The target is a protein from the bacterial family Chromatiaceae, annotated as containing a Phage-Barnase-EndoU-ColicinE5/D-RelE like nuclease 2 domain, and the sequence here may be just one domain of it.

Target sequence: MFRRFMLEFGDEKRAVFTDVIGNALEIDRGLFLNLRGEWKIMKGERAPWLLYTAFNIKEPDEIWREPGRRGGRDKLYYLSRFEVGRRGLLGCVAVFARERGATGTWAGSTNYATTDEKYIYRKRNKEILNGEMKYWRRE

Starting design, a 64-residue minibinder: MRKISHKQFLKDQADFVKYYLVHELGKPDFSFEEFKELLDEFNGGVISKEFSEEEIREAYEALQ

Folding the sequences together gives this model.
Amino acid sequence: MFRRFMLEFGDEKRAVFTDVIGNALEIDRGLFLNLRGEWKIMKGERAPWLLYTAFNIKEPDEIWREPGRRGGRDKLYYLSRFEVGRRGLLGCVAVFARERGATGTWAGSTNYATTDEKYIYRKRNKEILNGEMKYWRRE
Amino acid sequence: MRKISHKQFLKDQADFVKYYLVHELGKPDFSFEEFKELLDEFNGGVISKEFSEEEIREAYEALQ
Repeated sequence: MFRRFMLEFGDEKRAVFTDVIGNALEIDRGLFLNLRGEWKIMKGERAPWLLYTAFNIKEPDEIWREPGRRGGRDKLYYLSRFEVGRRGLLGCVAVFARERGATGTWAGSTNYATTDEKYIYRKRNKEILNGEMKYWRRE
Repeated sequence: MRKISHKQFLKDQADFVKYYLVHELGKPDFSFEEFKELLDEFNGGVISKEFSEEEIREAYEALQ
């Protein structure tokens, strides 16, 4: 599963991908690990959505930047919704982090999809309190 | 919001299942039955409810 995801970024284990607004993102297994270093994607119920989580990173609906709080890291949030066949709506979230004040690449920390697609907006509104929208996809 | 058509969704799942069969299981000569079983398993057992056997077979044949 992870290796198939990585083909969207042109490598099998680790890639540096430049997003639509010029951020350098590290694409690797960190996007799929929990705090214990365990694979979240290995659960089969997430397999159908894997490709669309890659599409979210490559062509997001929205990118938000949240500066790190005291002792925290700066964050980038990638948000999209998809209407998928007869399955209905899908929301995707990816999060990248970087040490406060640092330059260079952003490390991936979260990447998932949910059929409760409005959750991604509740997460945005609740967690990105001092964030700034850096990108909005025009349709 | 972006739309993934019903047909495109099946194609996406078929491409994923082919990758798994070929590269994770080492079965480049997989049968339709092997393909359909994994396709269903990765989708919670509902593929036959969403797509006709003809549609699933067309997706399998397009991978050849």

The site takes in the target's N-terminal helix, a helical stretch from Ala47 to Phe55, residues Glu59 to Asp61, and a strand and turn from Ser80 to Leu89. The binder meets it with an extended N-terminal segment and three helices. All structures and binding effects described here are computed, and none has been measured. Each mutant carries one swap in the binder and is compared with the template, the best design up to that point.

We begin with Arg2Trp, in the binder's N-terminal segment. Arg2 forms a salt bridge with the target's Asp61, hydrogen bonds to its Ser80 and Glu59 backbone, and pairs backbone to backbone with its Glu83. It also lies against the target's Phe82 and Arg137, despite the latter's like charge. For the Arg2Trp variant, binding to the target probably deteriorates sharply. The model cannot place this mutant reliably, so there are no new contacts to read. A bulky, neutral indole presumably cannot stand in for a flexible side chain with a charged tip.

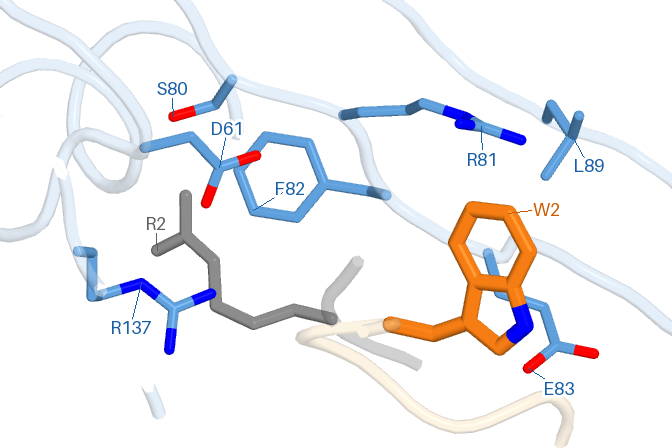
Arg2Trp near the target's Asp61, Ser80, Phe82 and Arg137, with the old side chain in gray, the new one in orange and target residues in blue. Here and below, any dashes link polar atoms that lie close in one sampled model; only those that persist from model to model count as bonds in the text.

Phe9Tyr adds a hydroxyl to a helix 1 ring that sits among the target's Pro48, Trp49, Tyr52, Val84 and Arg87. The predicted interaction between the target and this variant suffers. Tyr9 gains a hydrogen bond to Arg87 but leaves Pro48, and the binder's Glu50 loses its salt bridge to Arg87. The hydroxyl may disturb the arrangement around that arginine, a cost that new contacts from the binder's Arg2 and His6 apparently do not repay.

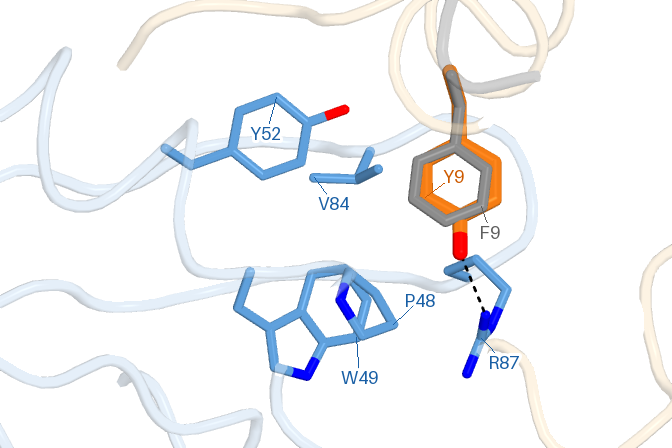
Phe9Tyr among the target's Pro48, Trp49, Tyr52, Val84 and Arg87.

Asn43Ile changes a helix 2 residue that touches the target's Pro48 and Arg87 and hydrogen bonds to the latter. The likely effect is that binding gets neither stronger nor weaker. Ile43 gives up the packing but makes a hydrogen bond to Arg87 through its backbone, which suggests that the amide side chain is dispensable. The template keeps Asn43.

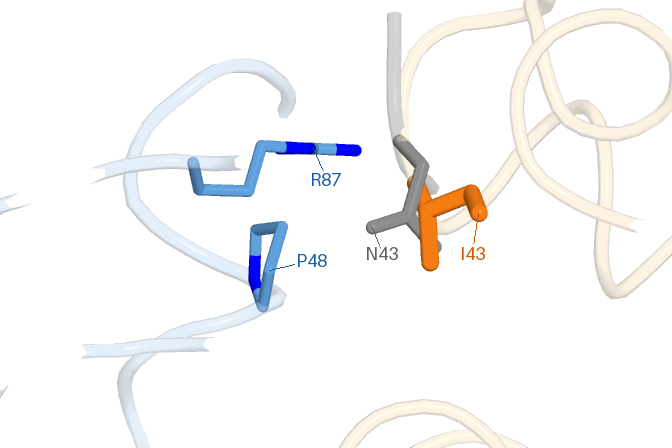
Asn43Ile beside the target's Pro48 and Arg87.

Phe42Trp enlarges the neighboring ring, which rests on the target's Ala47. Against the template, the predicted advantage in binding goes to the variant. Trp42 lies against the target's Met1 instead, while the binder's Phe16 gains contact with the target's Leu51 and the binder's Glu41 forms a salt bridge with the target's Lys43. The larger ring may settle this side of the binder more snugly. This mutant becomes the template.

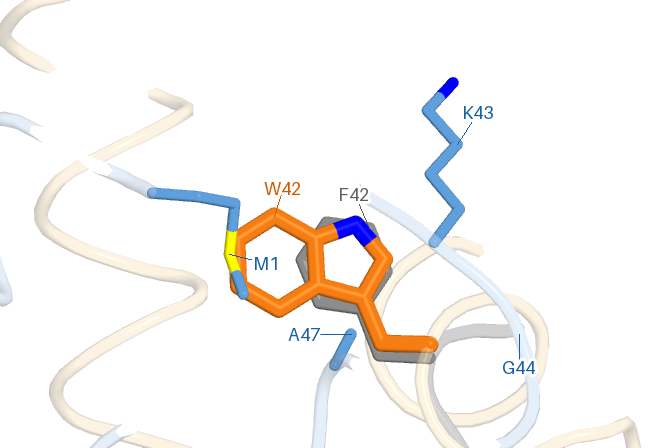
Phe42Trp with the target's Met1, Lys43, Gly44 and Ala47.

Gly44Asp falls in the loop after helix 2, where the binder's glycine has no lasting contact with the target. For this variant, binding probably deteriorates. Asp44 makes no steady contact either, but the target's Arg87 loses its hydrogen bond from the binder's Asn43 and its packing with Glu50, while picking up contact with the binder's Val46. Glycine allows backbone angles that other residues find costly, so the swap may reshape the turn.

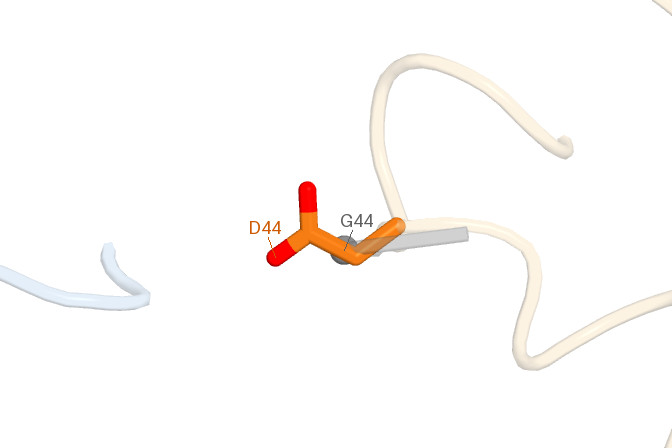
Gly44Asp, with no target residue close enough to draw.

Asp40Glu lengthens an acidic side chain in helix 2 that has no stable partner on the target. The modelled interaction benefits. Glu40 has no such partner either, and the contacts do not explain the gain. Glutamate generally suits helices better than aspartate does, so a steadier helix 2 is one possibility. The template now carries Phe42Trp + Asp40Glu.

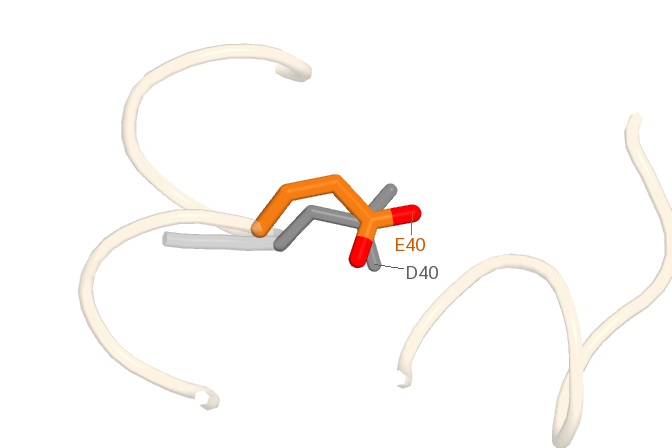
Asp40Glu, with no target residue in drawing range.

Trp42Phe restores the original ring while keeping Glu40, removing the tryptophan that lies on the target's Met1. The likely effect is that binding gets weaker. Phe42 returns to the target's Ala47, and the binder's Phe16 trades the target's Leu50 and Leu51 for Met1. Tryptophan is thus favored with either acid at position 40, perhaps partly because of how it positions Phe16. Trp42 stays.

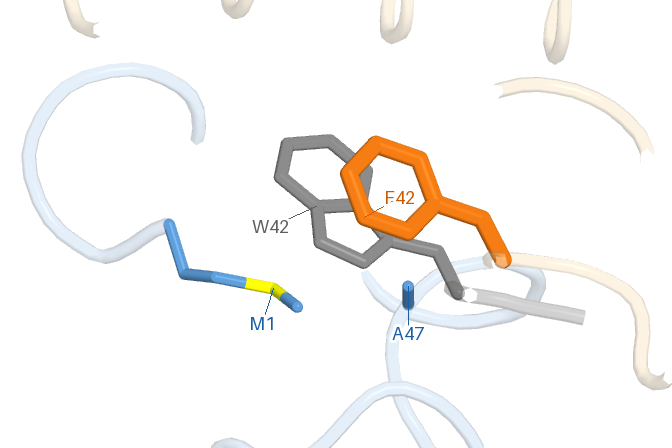
Trp42Phe with the target's Met1 and Ala47.

Lys3Pro alters a residue in the binder's N-terminal segment that leans on the target's Glu83. In predicted binding, the template has a large advantage, and no trustworthy complex emerges for the mutant. The binder's Arg2 and Ile4, on either side, both make backbone hydrogen bonds to Glu83. Proline restricts the backbone and lacks an amide hydrogen, so it plausibly disrupts this strand-like pairing.

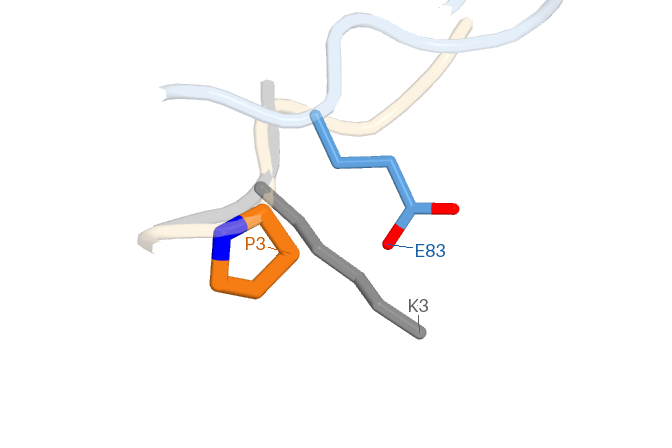
Lys3Pro next to the target's Glu83.

Glu24Ala trims a helix 1 side chain that, in the current template, hydrogen bonds to the backbone of the target's Met1 and rests against its Arg3. Binding to the target probably deteriorates a great deal. Ala24 holds on to neither residue. A methyl group is too short and cannot accept a hydrogen bond, so the binder seems to lose an anchor at the target's positively charged N-terminus.

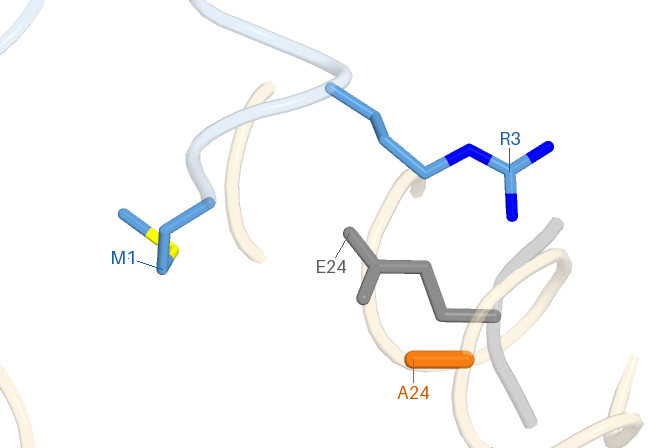
Glu24Ala near the target's Met1 and Arg3.

Arg2Tyr puts a phenol in place of the arginine that reaches the target's Asp61 and Ser80. The computed interaction suffers badly. Tyr2 still lies against the target's Glu59, Phe82 and Arg137, keeps the bonds to the backbone of Glu59 and Glu83, and adds one to that of Arg81. The salt bridge to Asp61 and the hydrogen bond to Ser80 are gone, however, and filling the space appears to be no substitute for them.

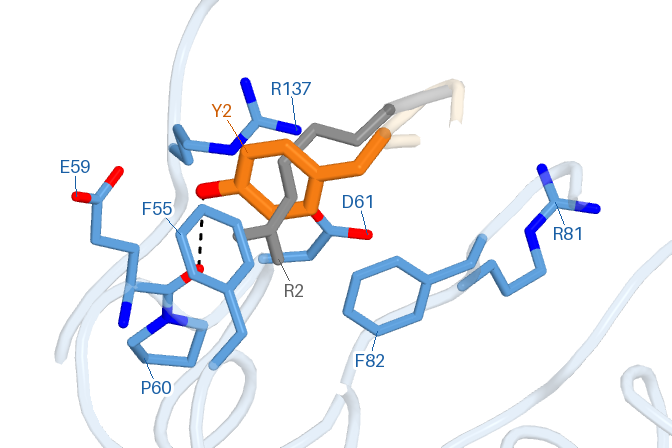
Arg2Tyr with the target's Glu59, Asp61, Arg81, Phe82 and Arg137.

Glu50Lys reverses the charge of a helix 3 residue that lies along the target's Arg87 and forms a salt bridge with it. The likely effect is that binding gets much weaker. Lys50 finds no steady partner, and Arg87 also loses its contacts with the binder's Phe9 and Asn43. The glutamate probably holds this arginine where other binder residues can use it, whereas lysine would repel it.

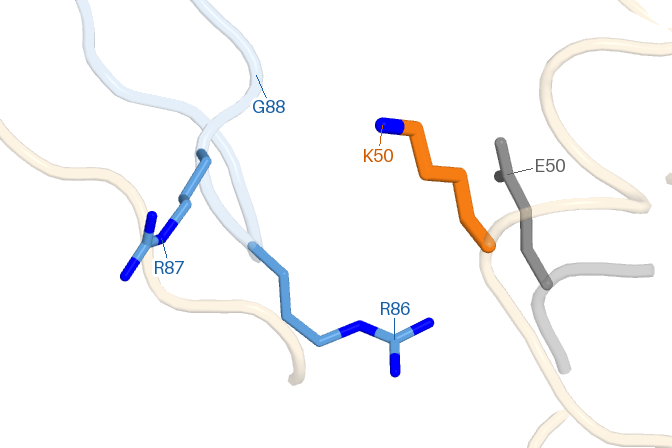
Glu50Lys near the target's Arg86, Arg87 and Gly88.

Glu24Lys makes the same reversal at the glutamate that meets the target's Met1 and Arg3. The predicted advantage lies with the template by a wide margin. Lys24, like Ala24, makes no lasting contact. Since both a short neutral side chain and a long positive one fare poorly, the missing carboxylate is the simplest explanation.

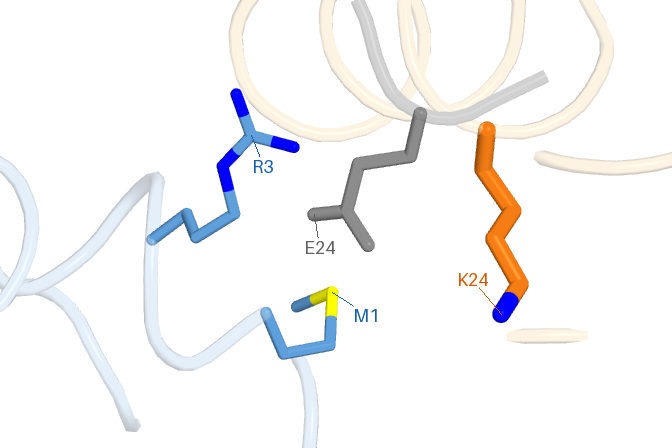
Glu24Lys near the target's Met1 and Arg3.

Asp12Met replaces a helix 1 residue that touches the target's Leu51 and Tyr52 and hydrogen bonds to the tyrosine. For this variant, binding probably deteriorates steeply. Met12 keeps the packing and extends it to the target's Phe55, but the hydrogen bond is lost. Farther away, the binder's Arg2 lets go of the target's Asp61 and Ser80, and its Phe9 leaves the target's Pro48. The longer side chain may shift the binder enough to spoil more valuable contacts.

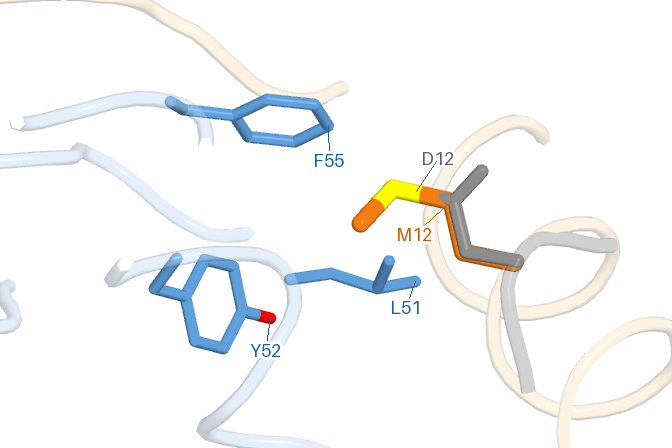
Asp12Met against the target's Leu51, Tyr52 and Phe55.

Phe9Gln puts a polar side chain where the binder's ring meets the target's Pro48, Trp49, Tyr52, Val84 and Arg87. The predicted interaction suffers severely. Of those partners Gln9 retains only Val84, though it adds a hydrogen bond to the backbone of the target's Arg86. The binder's Gln13 and Asn43 also lose contacts with Pro48. One polar bond seems poor compensation for vacating a largely hydrophobic pocket.

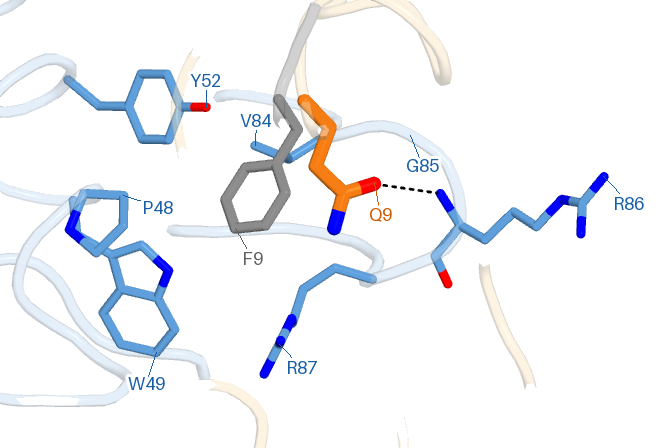
Phe9Gln with the target's Pro48, Trp49, Tyr52, Val84, Arg86 and Arg87.

Arg2Ile offers a branched hydrocarbon in place of the arginine bonded to the target's Glu59, Asp61 and Ser80. The likely effect is that binding gets far weaker. Ile2 pairs with the backbone of the target's Arg81 and Glu83 and touches its Phe82 and Arg137, but all three of those polar bonds disappear. Isoleucine is smaller than arginine, so excess bulk cannot be the whole problem here. The swaps at this position point to a need for the guanidinium group.

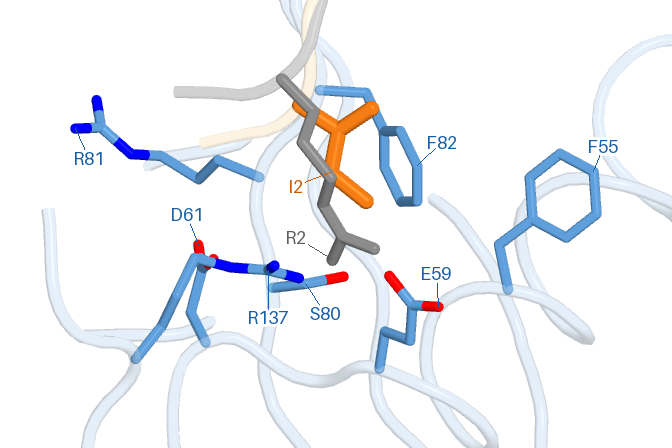
Arg2Ile with the target's Glu59, Asp61, Ser80, Phe82 and Arg137.

Val46Ala shrinks a helix 3 residue that only grazes the target's Arg87. Set against the template for predicted binding, it is roughly a tie. Ala46 brushes Arg87 just as lightly, so the extra methyl groups of valine seem to contribute little. The template keeps Val46.

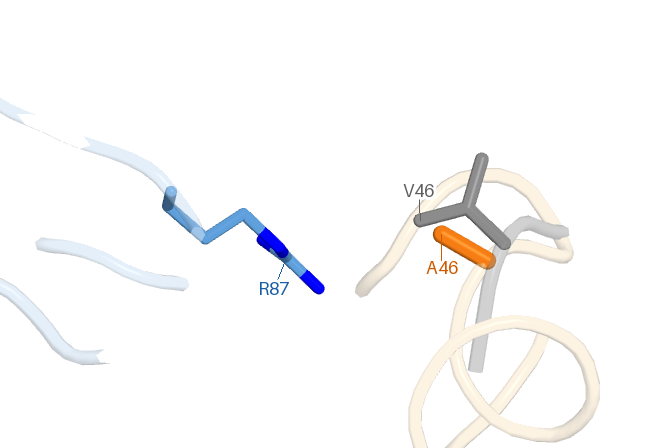
Val46Ala near the target's Arg87.

Phe9Met keeps a hydrophobic side chain but removes the ring that contacts the target's Pro48, Trp49, Tyr52, Val84 and Arg87. Binding to the target probably deteriorates greatly. Met9 reaches Val84 and Arg87 but, like glutamine, misses the proline and both aromatics. Tyrosine keeps those aromatic contacts and costs less, which suggests that the pocket favors a flat ring, ideally without a hydroxyl.

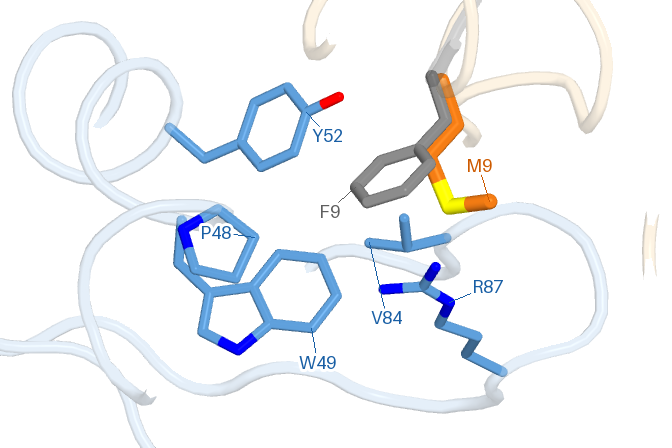
Phe9Met among the target's Pro48, Trp49, Tyr52, Val84 and Arg87.

Glu50Asp shortens the binder's acid that both lies along the target's Arg87 and pairs with its charge. The modelled interaction suffers, though less than with lysine. Asp50 preserves the salt bridge but loses the packing, and the binder's Asn43 no longer hydrogen bonds to Arg87. Charge appears to do part of the job, with the reach of glutamate supplying the rest.

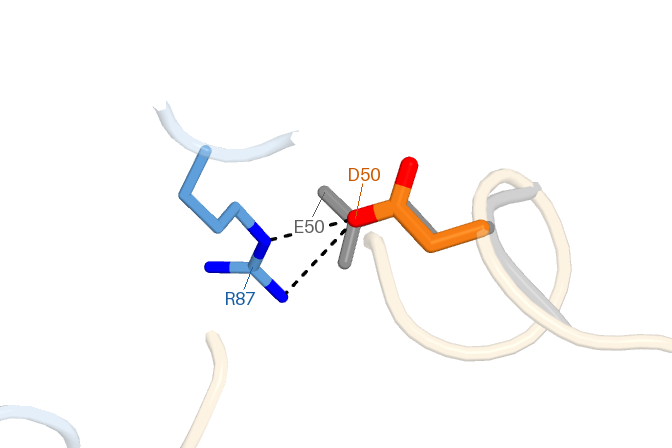
Glu50Asp beside the target's Arg87.

Arg2Trp now returns on the template carrying Phe42Trp + Asp40Glu, where Arg2 still bonds to the target's Asp61 and Ser80. The likely effect is that binding gets much weaker. Once again the model finds no dependable placement, so the changes in helix 2 apparently cannot make up for losing this arginine.

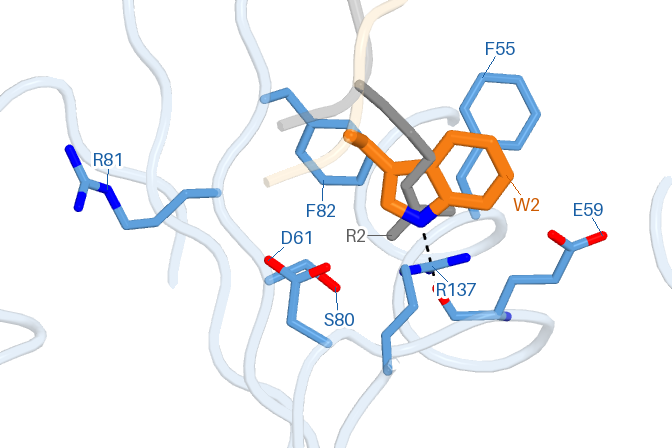
Arg2Trp with the target's Glu59, Asp61, Ser80, Phe82 and Arg137.

The best design overall is Phe42Trp + Asp40Glu. It is predicted to bind far better than the starting design, and its interface is modelled with confidence.

Final design: MRKISHKQFLKDQADFVKYYLVHELGKPDFSFEEFKELLEEWNGGVISKEFSEEEIREAYEALQ

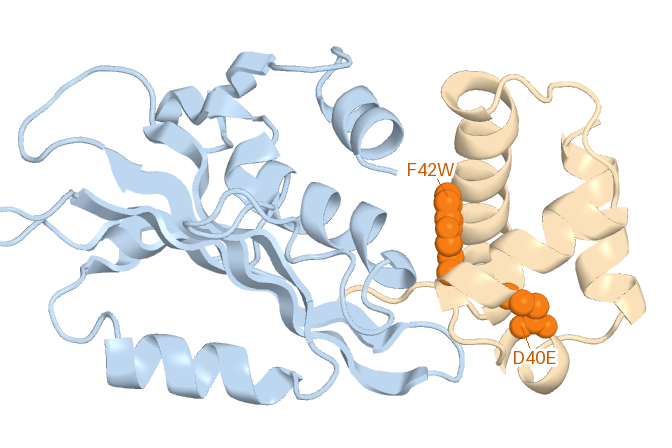
The whole final complex, with the target in pale blue, the binder in pale orange and the side chains changed by Phe42Trp + Asp40Glu as orange spheres.

The predictions favor a binder whose N-terminal segment pairs with the target's backbone at Glu83 and Gly85, with arginine at position 2 to reach the target's Asp61 and Ser80. They favor phenylalanine at binder position 9, in the pocket formed by the target's Pro48, Trp49, Tyr52, Val84 and Arg87, and aspartate at 12 to hydrogen bond to that tyrosine. Glutamates suit binder position 24, facing the target's N-terminus, and position 50, facing its Arg87. In helix 2, tryptophan is preferred at 42, against the target's Met1, and glutamate at 40, away from the interface. Binder positions 43 and 46 tolerate the one swap tried at each.

The predictions argue against aromatic or aliphatic replacements for the binder's Arg2, proline at 3, losing or hydroxylating the ring at 9, methionine at 12, and aspartate in place of the loop glycine at 44. They also disfavor removing or reversing the charge at 24, and shortening or reversing the acid at 50.